Client: My target is a SpoIIAA-like protein from Eubacteriales: MRDAQNNVIIRESFSMAFQGGEIWFCQLDALYEEKELVMEKFHKDMDSIRRPSATGLVGINLNQTAVDREMAAEIANRLIEFEKLRRVVFVGVNRKIKHVIKKQLSHSGKTIGFLYTFIEDFEKAKLWLVGKQ

My starting nanobody is: EVQLVESGGGLVQPGGSLTLSCAASGFNVRYWRMAWYRQAPGKKRELVAGIDVWGTTYYDDSVKGRFTISRDNAKNSVYLQMNSLRAEDTAVYYCARARYNNFDPALGVWGQGTLVTVSS

How does it sit on the target?

Consultant: All structures and outcomes here are computed, and none has been checked by experiment. Numbering is sequential along each chain.

The nanobody lies against a helical, largely acidic surface. In CDR1, Y31 rests on target M39, E70, M71 and E74, while W32 meets target H43 and R78 and hydrogen-bonds to E74. Binder R33 forms a salt bridge with target E40. In CDR2, V53 and W54 cover target E36 and E40. In CDR3, R97 pairs with target E81, R99 touches target D47, and Y100 lies against target E40 and K44.

Client: If F27N+R33Y were the only change, would predicted binding remain the same?

Consultant: No, it would decrease. Binder F27 only grazes target E74, but R33 offers target E40 a positive charge that tyrosine lacks. That loss may matter, though the design has no reliable pose and either mutation could be responsible. The start remains the parent sequence.

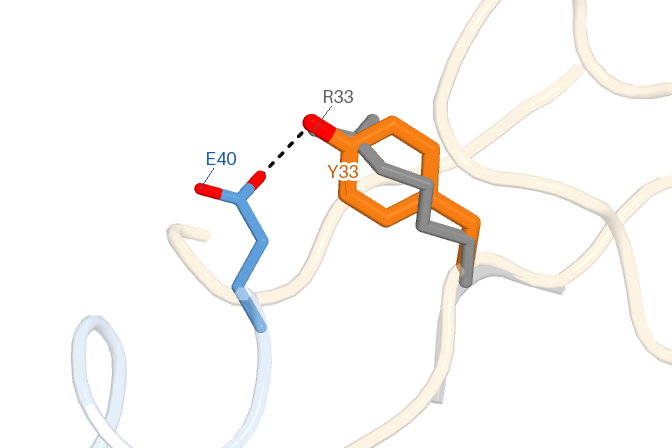
R33Y beside target E40, with the old side chain gray, the new one orange and target residues blue. Each close-up shows one of several predicted models, with close polar atoms joined by dashes; the text follows the consensus of the predictions, so the two can differ.

Client: Say whether R99Y raises binding.

Consultant: It does, in the prediction. Both side chains lie against target D47, so that contact doesn't explain the gain. Elsewhere, binder Y31 adds a hydrogen bond to target E70 and binder W54 reaches target R2, suggesting a subtly better fit overall. This becomes the parent sequence.

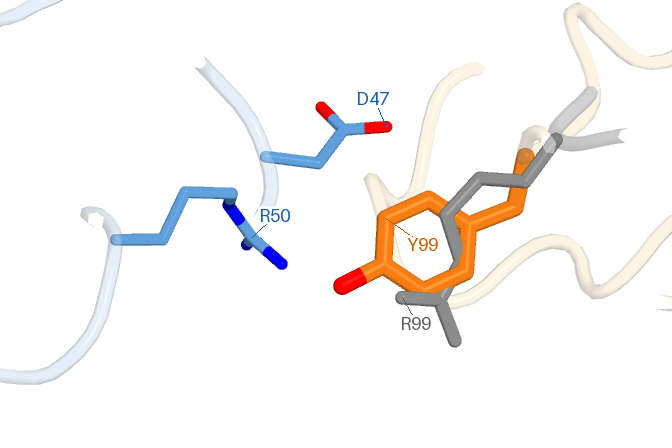
R99Y with target D47 and R50.

Client: Quick sanity check on W54N: gain, loss, or wash?

Consultant: A large predicted loss. Binder W54 spreads over target R2, E36, L37 and E40, and with asparagine no dependable pose emerges. A small polar group probably cannot replace a broad ring covering leucine and the carbon stems of charged side chains.

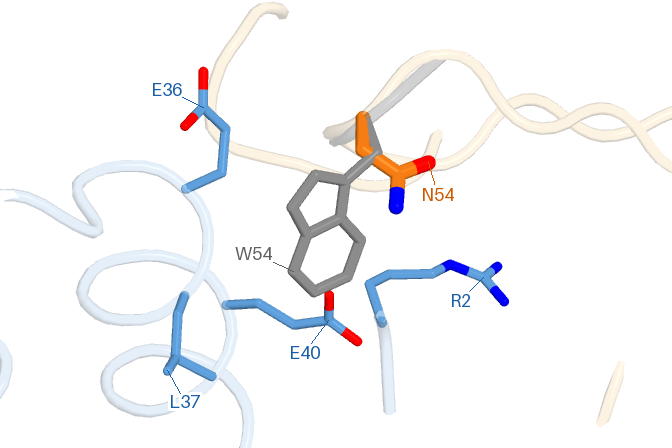
W54N laid onto the parent pose, with target R2, E36, L37 and E40.

Client: Would binding stay the same with Y31V+V53W?

Consultant: No, it is predicted to decrease. The nanobody sits differently, with V31 touching target M39 and E40, whereas Y31 reaches target M39, E70, M71 and E74. Binder residue 53 moves from target E36 and E40 to H43, D47 and R78. Shrinking one side chain while enlarging another may spoil the original fit.

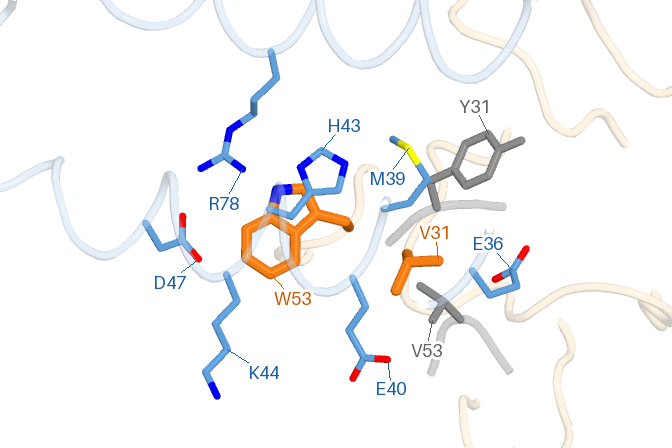
Y31V+V53W with target E36, M39, E40, H43, D47 and R78.

Client: Does W54T raise binding?

Consultant: It doesn't; it lowers predicted binding. The pose changes, and threonine only brushes target R50 and R78, away from the patch that tryptophan covers. As with asparagine, the side chain seems too small for that job.

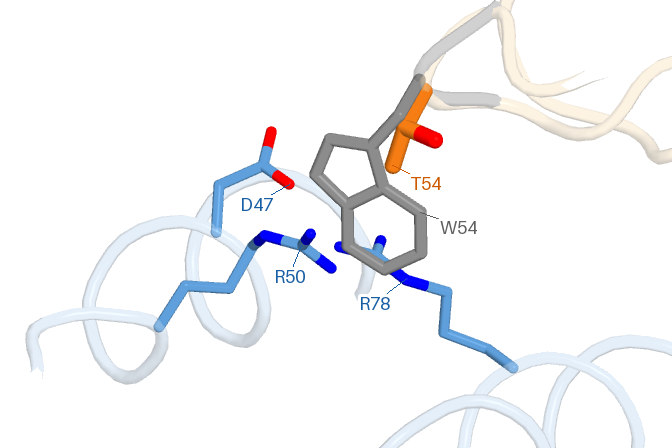
W54T with the parent binder laid onto the new pose, near target D47, R50 and R78.

Client: W32E+W54E: gain, loss, or wash?

Consultant: A large computed loss, with no trustworthy pose. Binder W32 normally engages target H43, E74 and R78, and binder W54 covers the patch around target L37. Removing both rings and bringing negative charges toward an acidic surface could each hurt.

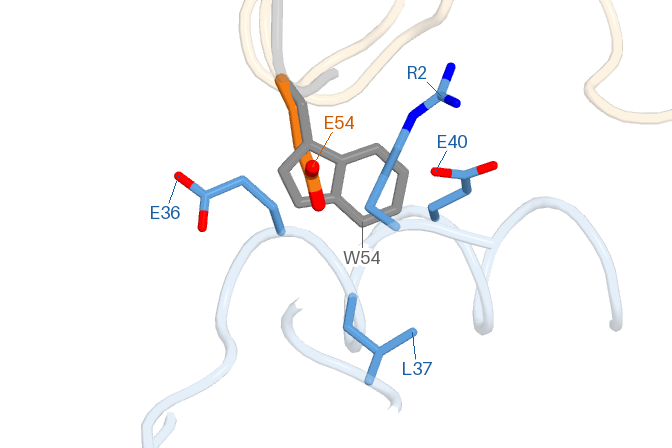
W54E laid onto the parent pose, with target R2, E36, L37 and E40.

Client: If G26A+Y99T+P105E were the only difference from the parent sequence, would binding be unchanged?

Consultant: No, it is predicted to increase. Before and after, binder residue 26 grazes target N77, residue 99 rests on target D47, and residue 105 has no lasting contact. Binder V2 gains packing against target E81, while binder R97 comes near the similarly charged target R50. These contacts don't clearly explain the gain or single out a mutation. All three enter the parent sequence.

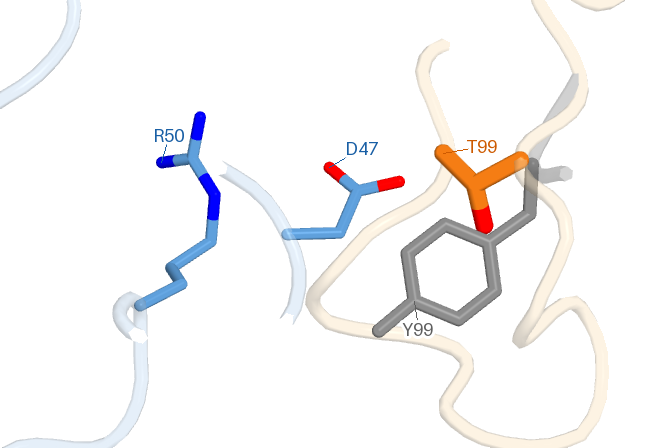
Y99T with target D47 and R50.

Client: Say whether R30S+Y100R raises binding.

Consultant: It doesn't; modelled binding falls. Binder R30 has a salt bridge to target E36, and serine holds no contact. Binder Y100 lies along target E40 and K44, whereas arginine, in an altered pose, merely skims target N77. Losing either the charge pair or the aromatic packing could account for it.

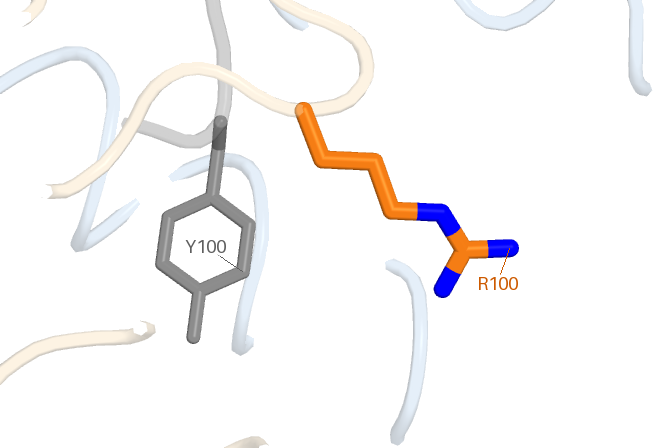
Y100R with the parent binder laid onto the new pose.

Client: Quick check on A26V+N28I+Y31L: gain, loss, or wash?

Consultant: A large predicted loss. CDR1 relocates: binder residue 26 shifts from target N77 to E36, and the backbone hydrogen bond of residue 28 switches from target E74 to E36. Binder L31 meets target E40 and H43, leaving the methionine patch that tyrosine occupies. Hydrophobic side chains alone apparently don't keep this loop in place.

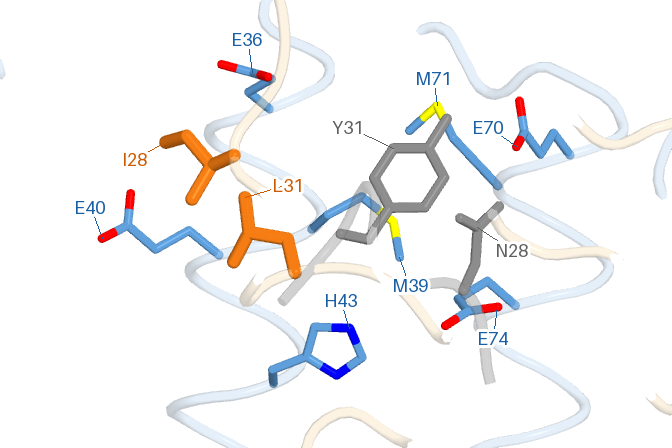
Y31L+N28I with target E36, M39, E40, H43, M71 and E74.

Client: Would R97P+Y100F+N101R leave binding the same?

Consultant: No, it is expected to drop sharply, and no convincing pose remains. Proline removes the salt bridge from binder R97 to target E81 and may distort the base of CDR3. Phenylalanine removes the hydroxyl from the ring lying on target E40 and K44, and arginine adds bulk where binder N101 grazes target D47. Their effects can't be separated.

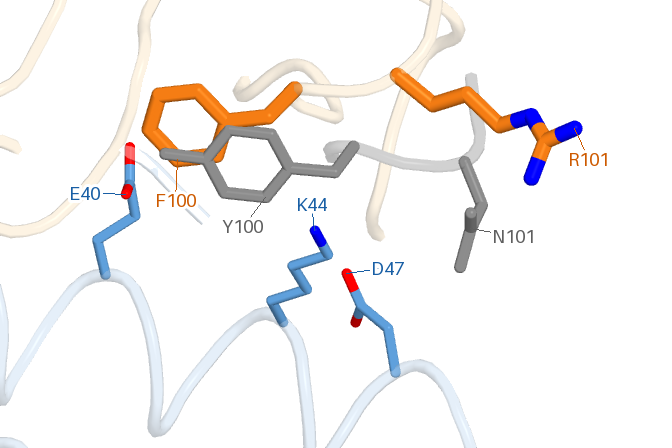
Y100F+N101R laid onto the parent pose, with target E40, K44 and D47.

Client: Say whether Y31W+R97S raises binding.

Consultant: It does, as modelled. Binder W31 keeps tyrosine's contacts with target M39, E70, M71 and E74, extends to K35 and E36, and makes a backbone hydrogen bond to target H43. Binder S97 gives up the salt bridge to target E81 but also removes a positive charge near target R50 and R78. Binder N28 and W32 gain packing, while V2 and L107 lose theirs and W32 loses a hydrogen bond to target H43. Broader aromatic coverage and less repulsion are both plausible reasons. This becomes the parent sequence.

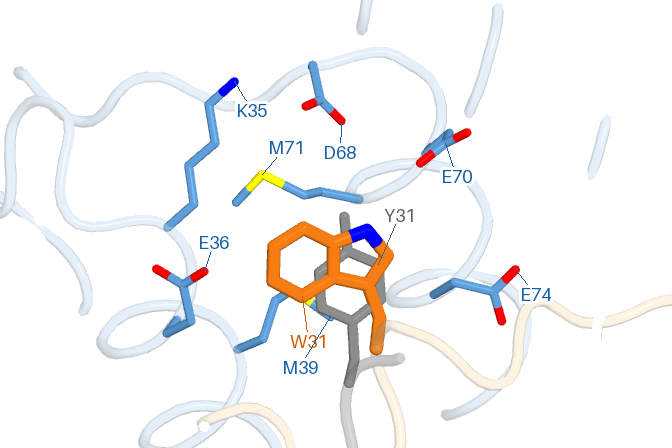
Y31W with target K35, E36, M39, E70, M71 and E74.

Client: W31Y+T99Y: gain, loss, or wash?

Consultant: A large predicted loss, with no reliable pose. Binder W31 spans the patch around target M39 and M71, and binder T99 touches target D47. Both tyrosines appear in an earlier parent sequence, so their effect seems to depend on other positions, perhaps binder 97.

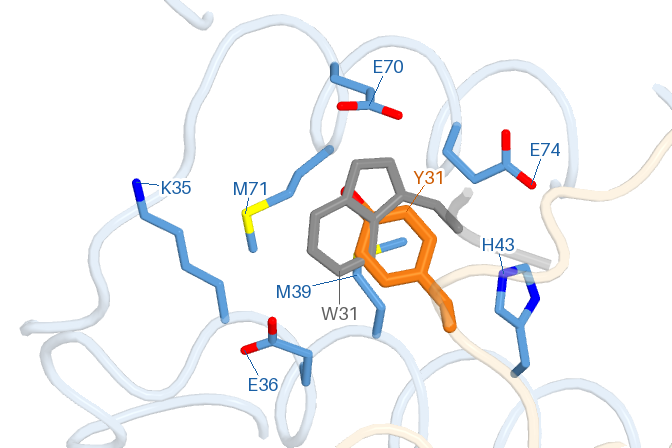
W31Y with target K35, E36, M39, H43, E70, M71 and E74.

Client: Would binding hold steady with W31Y+R33L+T99Y?

Consultant: No, computed binding would fall steeply, again without a credible pose. Binder R33 has no persistent target contact in this parent sequence, and leucine there fails to rescue the two tyrosine mutations.

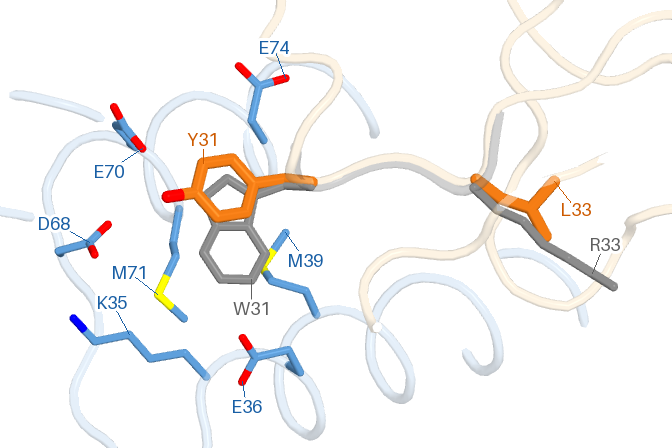
W31Y+R33L laid onto the parent pose, with target K35, E36, M39, E70, M71 and E74.

Client: Does W31F+W54V+E105Y raise binding?

Consultant: It doesn't; it greatly lowers predicted binding. Binder F31 keeps most of tryptophan's contacts but misses target E36. Binder V54 touches only target E36, giving up L37 and both the packing and hydrogen bond at E40. Binder residue 105 grazes target R50 either way, and a new salt bridge from binder R30 to target E70 doesn't compensate. The smaller side chain at 54 is a likely contributor, given the single mutations there.

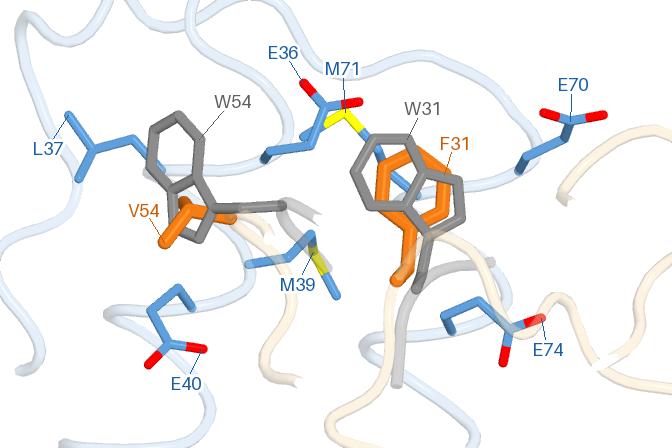
W31F+W54V with target E36, L37, M39, E40, E70, M71 and E74.

Client: Quick sanity check on W31Y alone: gain, loss, or wash?

Consultant: A large predicted loss. Without tryptophan's reach across target K35, E36 and the methionine patch, no dependable pose is found. This design also differs from the previous parent sequence only by R97S, which suggests that binder Y31 needs support from R97, while W31 can do without it.

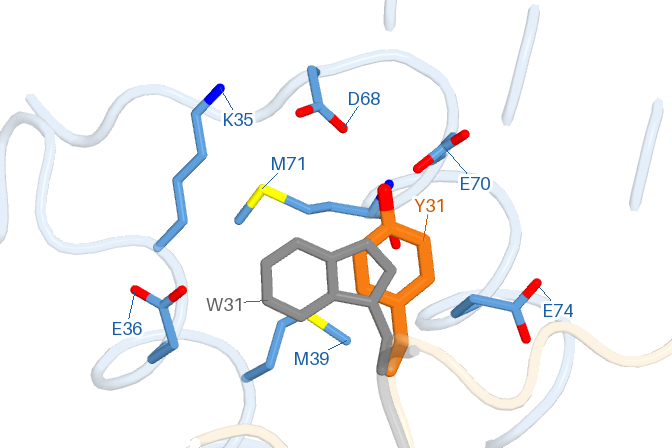
W31Y laid onto the parent pose, with target K35, E36, M39, E70, M71 and E74.

Client: Which design ranks best overall?

Consultant: The one carrying G26A+Y31W+R97S+R99T+P105E relative to the start: EVQLVESGGGLVQPGGSLTLSCAASAFNVRWWRMAWYRQAPGKKRELVAGIDVWGTTYYDDSVKGRFTISRDNAKNSVYLQMNSLRAEDTAVYYCASATYNNFDEALGVWGQGTLVTVSS

Its interface is modelled with confidence, and its predicted binding is far better than the starting design's.

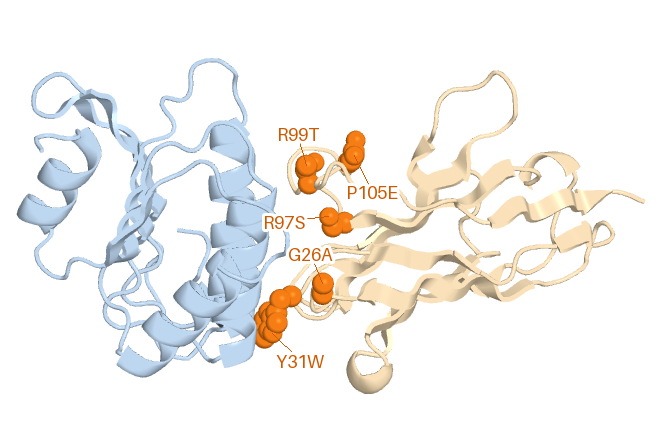
The final complex, with the target pale blue, the binder pale orange and side chains that differ from the start as orange spheres.

Client: What does this target want from a binder?

Consultant: The predictions favor large aromatic side chains spread across its helices. The clearest cases are tryptophan at binder 31, over target M39 and M71, and at binder 54, over target E36, L37 and E40.

They also support keeping binder W32 against target H43, E74 and R78, binder Y100 against target E40 and K44, binder R30 paired with target E36, and the backbone of binder N28 bonded to target E74, although those positions change only in combinations. At binder 99, beside target D47, uncharged tyrosine and threonine both appear in improved designs.

The predictions disfavor small or acidic replacements at binder 54, designs with valine or leucine at 31, and tyrosine at 31 when serine occupies 97.